# Shaping a minibinder against a PaaI family thioesterase

The starting design was a helical minibinder of 84 residues, modelled with its second helix lying across a PaaI family thioesterase from the Bacteroidota/Chlorobiota group. All structures and binding outcomes here are computed predictions, with no experimental affinity data behind them.

Target sequence: MNKTVEFFKAQIGKEITQSPSPVGMWLRPVLLNVEEGSIKTEIMIRPEMTNPAGMLHGGMIALISDEIIGATIATLEMSDFYPSVNLYTDFLNGAKLGEKITVETIIIRKGKNIINTECKIYNSHQKLIAKSQSNNIKANSKK

Starting binder: DDDDDDDDEEFGERALEELKRKIKEQAEKKGKKFSEDIVTAFAYMMMAHVNPADFEDFDPDDVVDRAMESYAKANGDDDDDDDN

Backbone model:
């Protein structure tokens, strides 16, 4: 039984308030769906997430992607460490203050040594605003 | 001599169990009893958010202390008013 997926499933439709991640709680995501290797959340764009023009900051897109990817990897319940070594983000369109964005992740490949995850972010008009990919690489566990 | 999976699995399993134990201890200190689902999810999330620099200095006590402090601030001192 995947306890991590069950933990998230109990929070579907709610803001995630039970998390060890300070930035994860700060984002105030509403969980829309969760499966092993896939998460869908909704996040409201707040003033502190924007650039001077009132658009979602590119750095916030990267932070959101990295945070949700990490949660997605947790749903795999891997007993090894797979630290993230990169995050590649394509900034495709904008999103405005007060919009709700949808963040969708999926594990592209779960290998022995490498986990590759994709994150897509959509604005309130279902337009793709960003696409990210991350590699997490199994850490050497020898002392 | 490549692919010594037993050693890798044992190390990760020890770290996981230590994280779970510390999470339970810190929750008890704050007057909370976490379900096994919460304890397990927290432990895996802590392991999943590690980067290479953090991994070399990974200390379950420090990680749990910081995470539980953040959790308490988000859930502990605020009353039920909806400020978020």
């Amino acid at each position: 039984m995947n306890k991590t997926v069950e933990f998230f499933k109990a929070q579907i439709g709610k803001e995630i308030t039970q998390s060890p991640s300070p930035v994860g709680m700060w984002l105030r995501p509403v969980l829309l769906n969760v499966e092993e290797g896939s998460i869908k959340t909704e996040i409201m764009i707040r003033p502190e997430m924007t650039n001077p023009a009132g658009m979602l900051h590119g750095g916030m897109i990267a932070l959101i992607s990295d945070e949700i990817i990490g949660a997605t990897i947790a749903t795999l319940e891997m007993s090894d460490f797979y630290p993230s070594v990169n995050l590649y983000t394509d900034f495709l369109n904008g999103a405005k203050l007060g919009e709700k964005i949808t963040v969708e992740t999926i594990i592209i490949r779960k290998g022995k040594n490498i986990i590759n995850t994709e994150c897509k972010i959509y604005n309130s008009h279902q337009k793709l605003i960003a696409k990210s990919q991350s590699n997490n690489i199994k850490a050497n566990s020898k002392k | 001599d490549d692919d010594d999976d037993d050693d890798d699995e044992e190390f990760g399993e020890r770290a996981l169990e230590e994280l779970k134990r510390k999470i339970k201890e810190q929750a008890e200190k704050k007057g909370k009893k976490f379900s096994e689902d919460i304890v397990t999810a927290f432990a895996y999330m802590m392991m999943a958010h590690v980067n290479p620099a953090d991994f070399e200095d990974f200390d379950p006590d420090d990680v749990v202390d910081r995470a539980m402090e953040s959790y308490a601030k988000a859930n502990g001192d605020d009353d039920d008013d909806d400020d978020n």

Along binder helix 2, A41 rested on target T4 and F7, F42 on target Q18 to P20, M45 on target F8, P20 and A74, and A48 on target I73 and A74. Binder F11, A15, M47, V50, F55 and F58 gathered around target F81, while helix 4 covered target P20, P22 and M25.

Each round altered the best design so far, called the template. Substitutions, always in the binder, were carried forward only when they improved on it.

## Round 1: V50I+A67E

After V50I+A67E, the binder was predicted to bind more loosely. Binder V50 had touched target F81 and A67 had touched target P20, but the variant could not be placed reliably. A charged glutamate against proline is a plausible cause, although the larger isoleucine may have contributed.

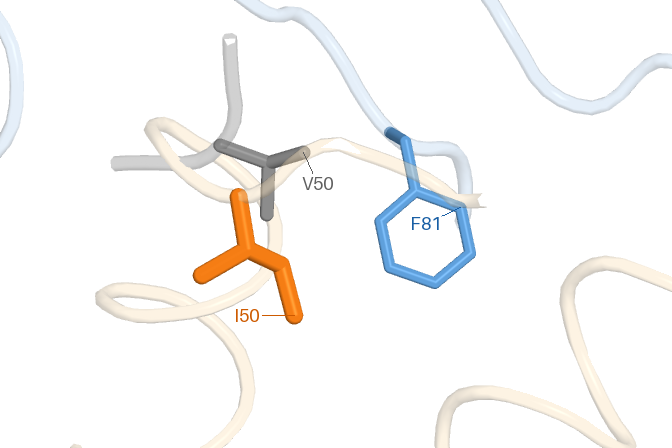
V50I beside target F81, with the old side chain gray, the new one orange and target residues blue. Throughout, dashed lines are the polar contacts of just the one model drawn; the description keeps to bonds found in a majority of the models.

## Round 2: D5E+D8E

D5E+D8E was neutral for predicted binding. In binder helix 1, E5 gained a salt bridge to target K112, while E8 kept the bridge to target K138 and added a hydrogen bond to target N140. Such peripheral pairs may gain little because water competes for them.

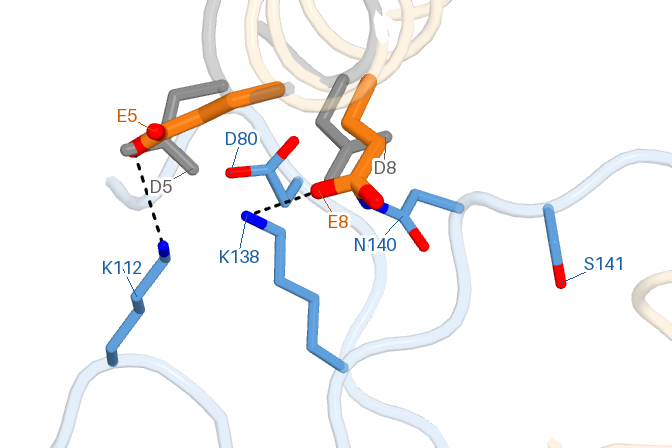
D5E and D8E with target K112, K138 and N140.

## Round 3: E9Q+A48R

With E9Q+A48R, predicted affinity fell. Binder E9 had only grazed target D80, whereas A48 had nestled against target I73 and A74. No dependable complex emerged, perhaps because a long, charged arginine could not fit the alanine's space.

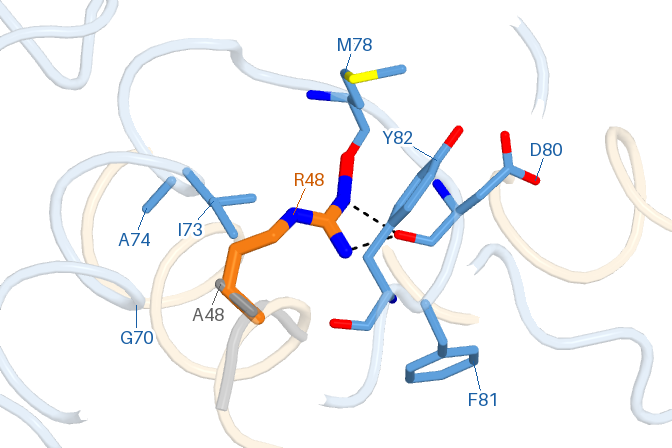
A48R near target G70, I73 and A74.

## Round 4: F42W+H49K

After F42W+H49K, the binder was expected to bind more tightly, and it became the template. W42 still covered target Q18 to P20 and added a hydrogen bond to the Q18 backbone, something phenylalanine's ring cannot donate. Loop residue K49 traded a hydrogen bond to the target E67 backbone for a salt bridge and hydrogen bond with target D66 and a hydrogen bond to target S84. Either substitution could explain the gain.

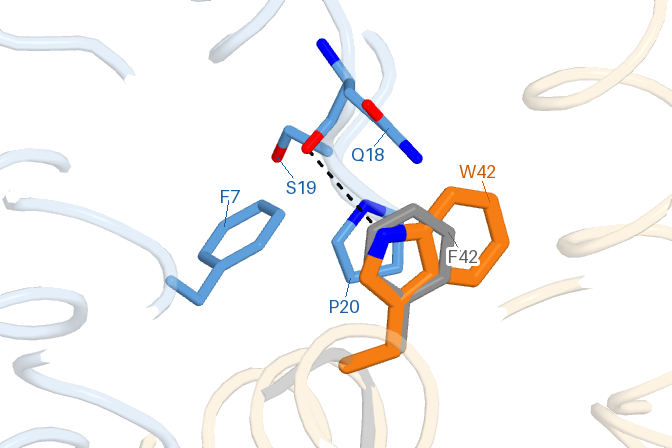
F42W with target F7, Q18, S19 and P20.

## Round 5: E36D+A48P

E36D+A48P was a large setback for predicted binding. Binder E36 had merely brushed target K3, but A48 had lain against target G70, I73 and A74. The variant had no trustworthy pose, possibly because proline, lacking a backbone NH, distorted helix 2.

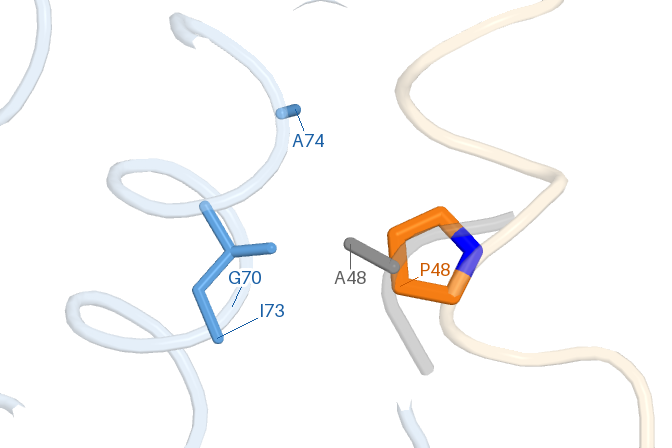
A48P beside target G70, I73 and A74.

## Round 6: A48Y+E56Q

With A48Y+E56Q, computed affinity dropped sharply. Again the binder's placement was uncertain. Binder E56 had made only glancing contact with target K142, so the likelier problem was a bulky ring at position 48, where the binder helix approached the target closely.

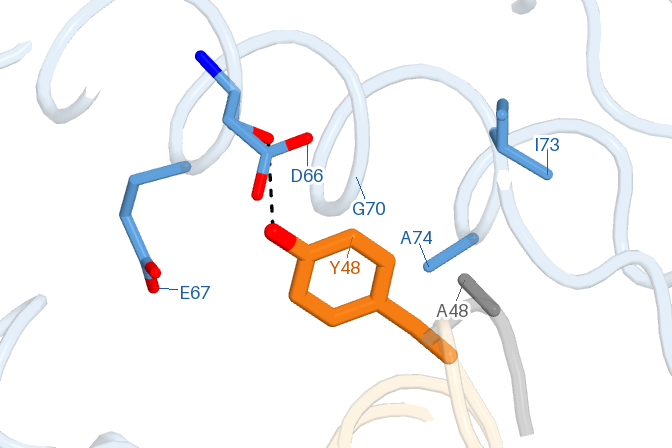
A48Y among target E67, G70, I73 and A74.

## Round 7: D8Q+D37E

After D8Q+D37E, the binder was predicted to bind as before. Q8 touched target N140, as D8 had in this template. E37 kept contact with target K3 and reached target F7, but also approached the like charge of target E6, which may have offset any benefit.

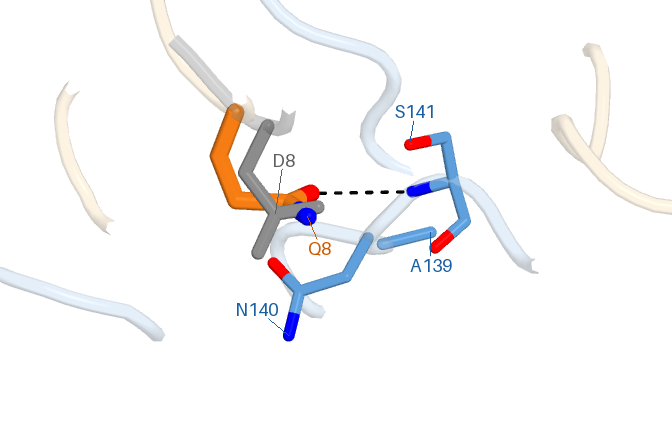
D8Q with target A139, N140 and S141.

## Round 8: M46Q+F55L+A67M

M46Q+F55L+A67M was a heavy loss for predicted binding. Binder M46 and A67 had both rested on target P20, while F55 only skimmed target K142 in this template. No convincing pose remained. Adding polarity and bulk around the proline may have spoiled a close nonpolar fit.

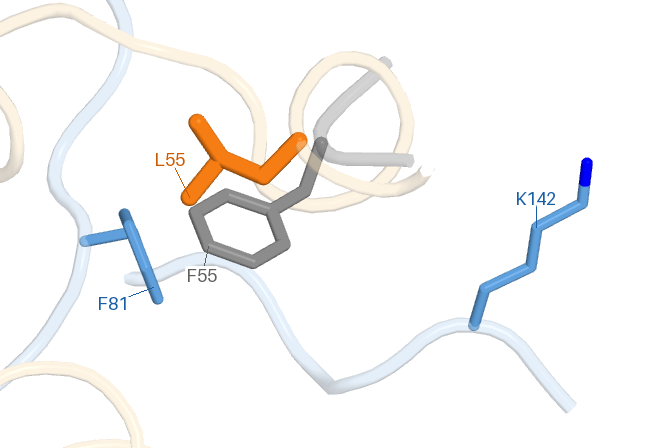
F55L near target F81 and K142.

## Round 9: Y44H+N51T

With Y44H+N51T, predicted affinity rose greatly, giving a new template. The smaller H44 stayed against target A74 and E77 and hydrogen-bonded to the backbone of target M78, which tyrosine had simply touched. Loop residue T51 contacted target P83 more lightly than asparagine had.

Elsewhere, binder V50 moved from target F81 to P83, and binder P52 left target F81 and A139. Backbone hydrogen bonds formed between binder V50 and target S84, and between binder E13 and target S79. This suggested a better seating of the whole binder, attributable to neither substitution alone.

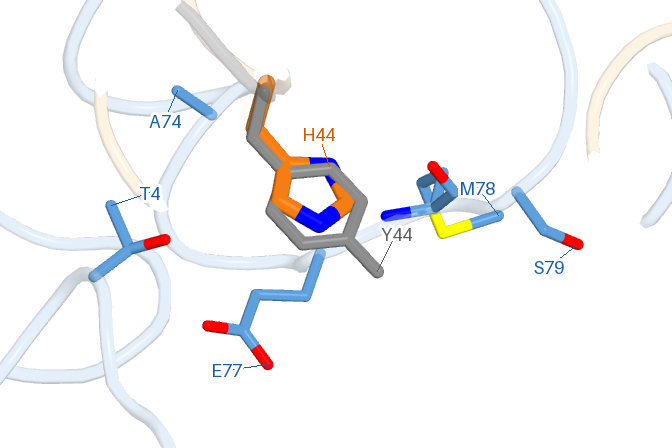
Y44H with target A74, E77, M78 and S79.

## Round 10: H44W+A48T+V50M

After H44W+A48T+V50M, the binder was expected to bind far more loosely. Its position could no longer be modelled with confidence. Each substitution enlarged a closely fitted residue: H44 by target M78, A48 by target I73 and A74, and V50 by target P83. Crowding was plausible at any of them.

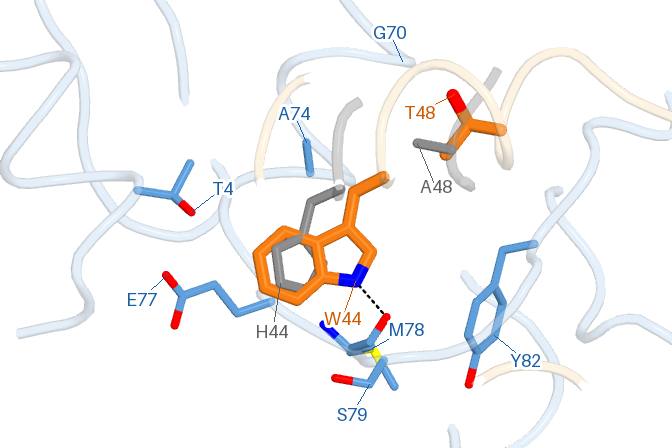
H44W and A48T near target G70, A74, E77 and M78.

## Round 11: D37E+K49H+F55V

D37E+K49H+F55V improved predicted binding and became the template. E37 kept the contacts with target K3 and F7, though close to the negative target E6. The restored H49 replaced lysine's salt bridge, by then to target E67, with a hydrogen bond to that residue's backbone. In binder helix 3, V55 retained target F81 and A139 and exchanged target N140 for P83, a nonpolar setting suited to valine. Since D37E had been part of a neutral pair, positions 49 and 55 were the likelier contributors.

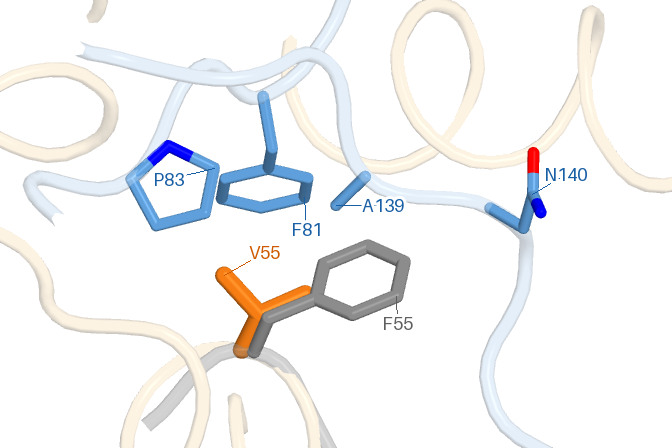
F55V with target F81, P83, A139 and N140.

## Round 12: D6S+E9S+M45L

With D6S+E9S+M45L, predicted affinity held, and the template stayed. The serines in binder helix 1 had little or no target contact, like the acids they replaced. L45 preserved methionine's contacts with target F8, P20 and A74 and added target A71, suggesting that this hydrophobic site accepted either shape.

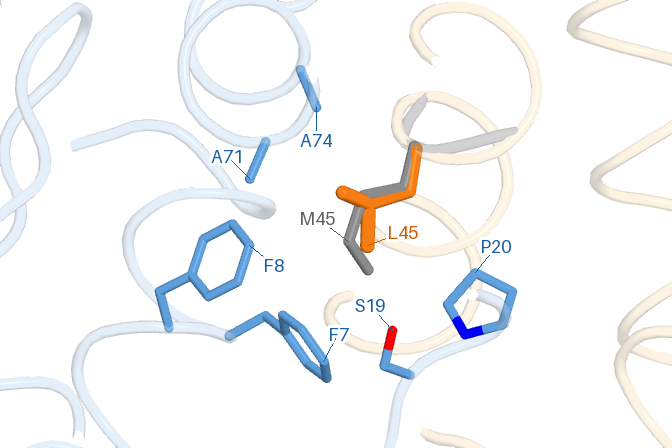
M45L among target F8, P20, A71 and A74.

## Round 13: D7S+A41Q+V55M

After D7S+A41Q+V55M, the binder was predicted to bind much more loosely. S7 hardly reached the target. Q41 extended beyond target T4 and F7 to F8 and hydrogen-bonded to the target Q18 backbone, while M55 lost target A139. Binder H44 also lost its bond to target M78, M45 left target F8, and A67 left target P20. The longer glutamine may have won its contacts by displacing its neighbours.

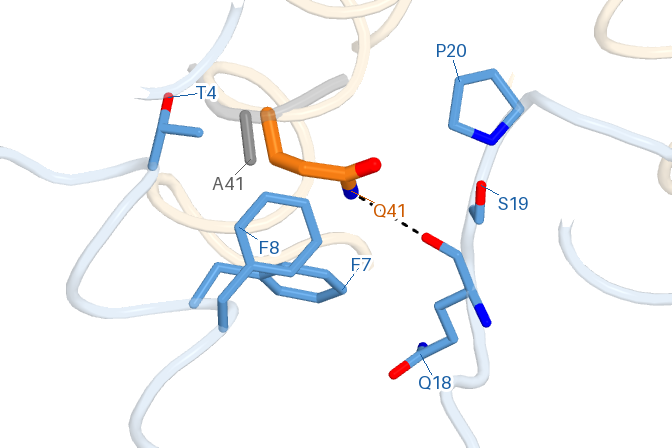
A41Q with target T4, F7, F8 and Q18.

## Round 14: P52A+V55L

P52A+V55L was unfavorable for predicted binding. A52 kept target P83 but lost proline's contact with target V85. L55 touched only target F81, giving up P83 and A139, and binder V50 also left target P83. Shape therefore seemed to matter here as well as hydrophobicity.

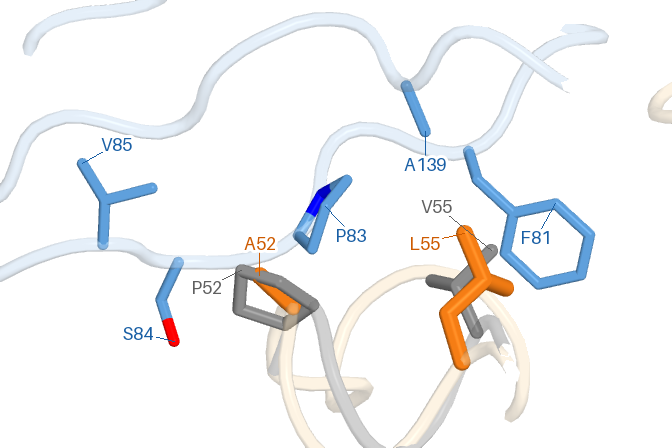
P52A and V55L near target F81, P83, V85 and A139.

## Round 15: F11Y+G12A+W42F

With F11Y+G12A+W42F, computed affinity declined. Y11 left target F81 and lay against target S141 and K142, while A12 pressed on target D80, which glycine had only grazed. F42 still covered target Q18 to P20 and touched F7, but lacked tryptophan's hydrogen bond. The bonds from binder E13 to target S79 and binder H44 to target M78 also vanished, so the loss could not be assigned to W42F alone.

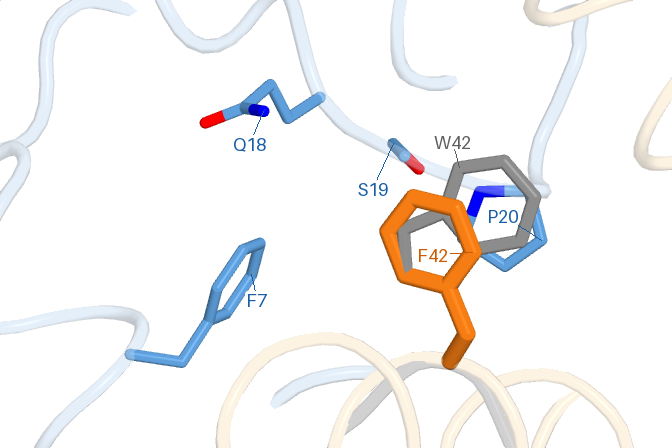
W42F with target F7, Q18, S19 and P20.

## Round 16: G12A+M46I+A74V

After G12A+M46I+A74V, the binder was expected to bind far more weakly. A12 met target D80 and F81, I46 nearly lost target P20, and binder V74 in helix 4 added target P22 to its contact with target M25. Binder M45 left target F8, and V50 slid from target P83 to F81. The bond from binder E13 to target S79 disappeared in both G12A variants, hinting that the added methyl group held the backbones apart.

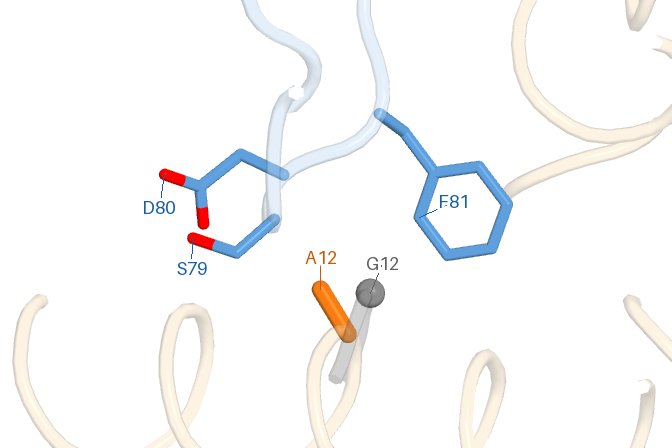
G12A beside target S79, D80 and F81.

## What this target favors

The best design came from round 11 and was predicted to bind far better than the start, with a confidently modelled interface. It carried D37E, F42W, Y44H, N51T and F55V, with position 49 back at histidine.

Final binder: DDDDDDDDEEFGERALEELKRKIKEQAEKKGKKFSEEIVTAWAHMMMAHVTPADVEDFDPDDVVDRAMESYAKANGDDDDDDDN

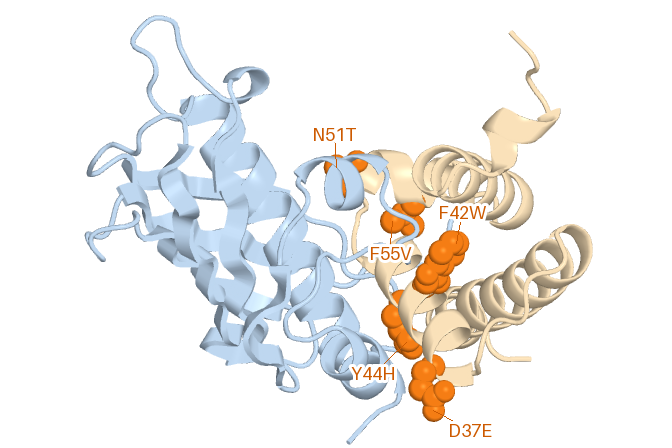
The final complex, with the target pale blue, the binder pale orange and side chains that differ from the start as orange spheres.

The predictions favor a closely seated binder helix 2, with alanine at 41 and 48 and methionine or leucine at 45. They favor side chains that also hydrogen-bond to the target backbone: W42 to target Q18, H44 to target M78 and H49 to target E67. Binder M46 and A67 suit target P20, while F11, M47 and F58 supply nonpolar cover for target F81. Compact V50, P52 and V55 fit around target P83, and G12 appears to leave room for backbone pairing with target S79.

Because substitutions came in groups, these preferences remain inferences. The predictions argue against replacing A48, lengthening residues 41 or 55, or placing polar side chains against target P20. Changing charges near the start of binder helix 1 offered no predicted gain.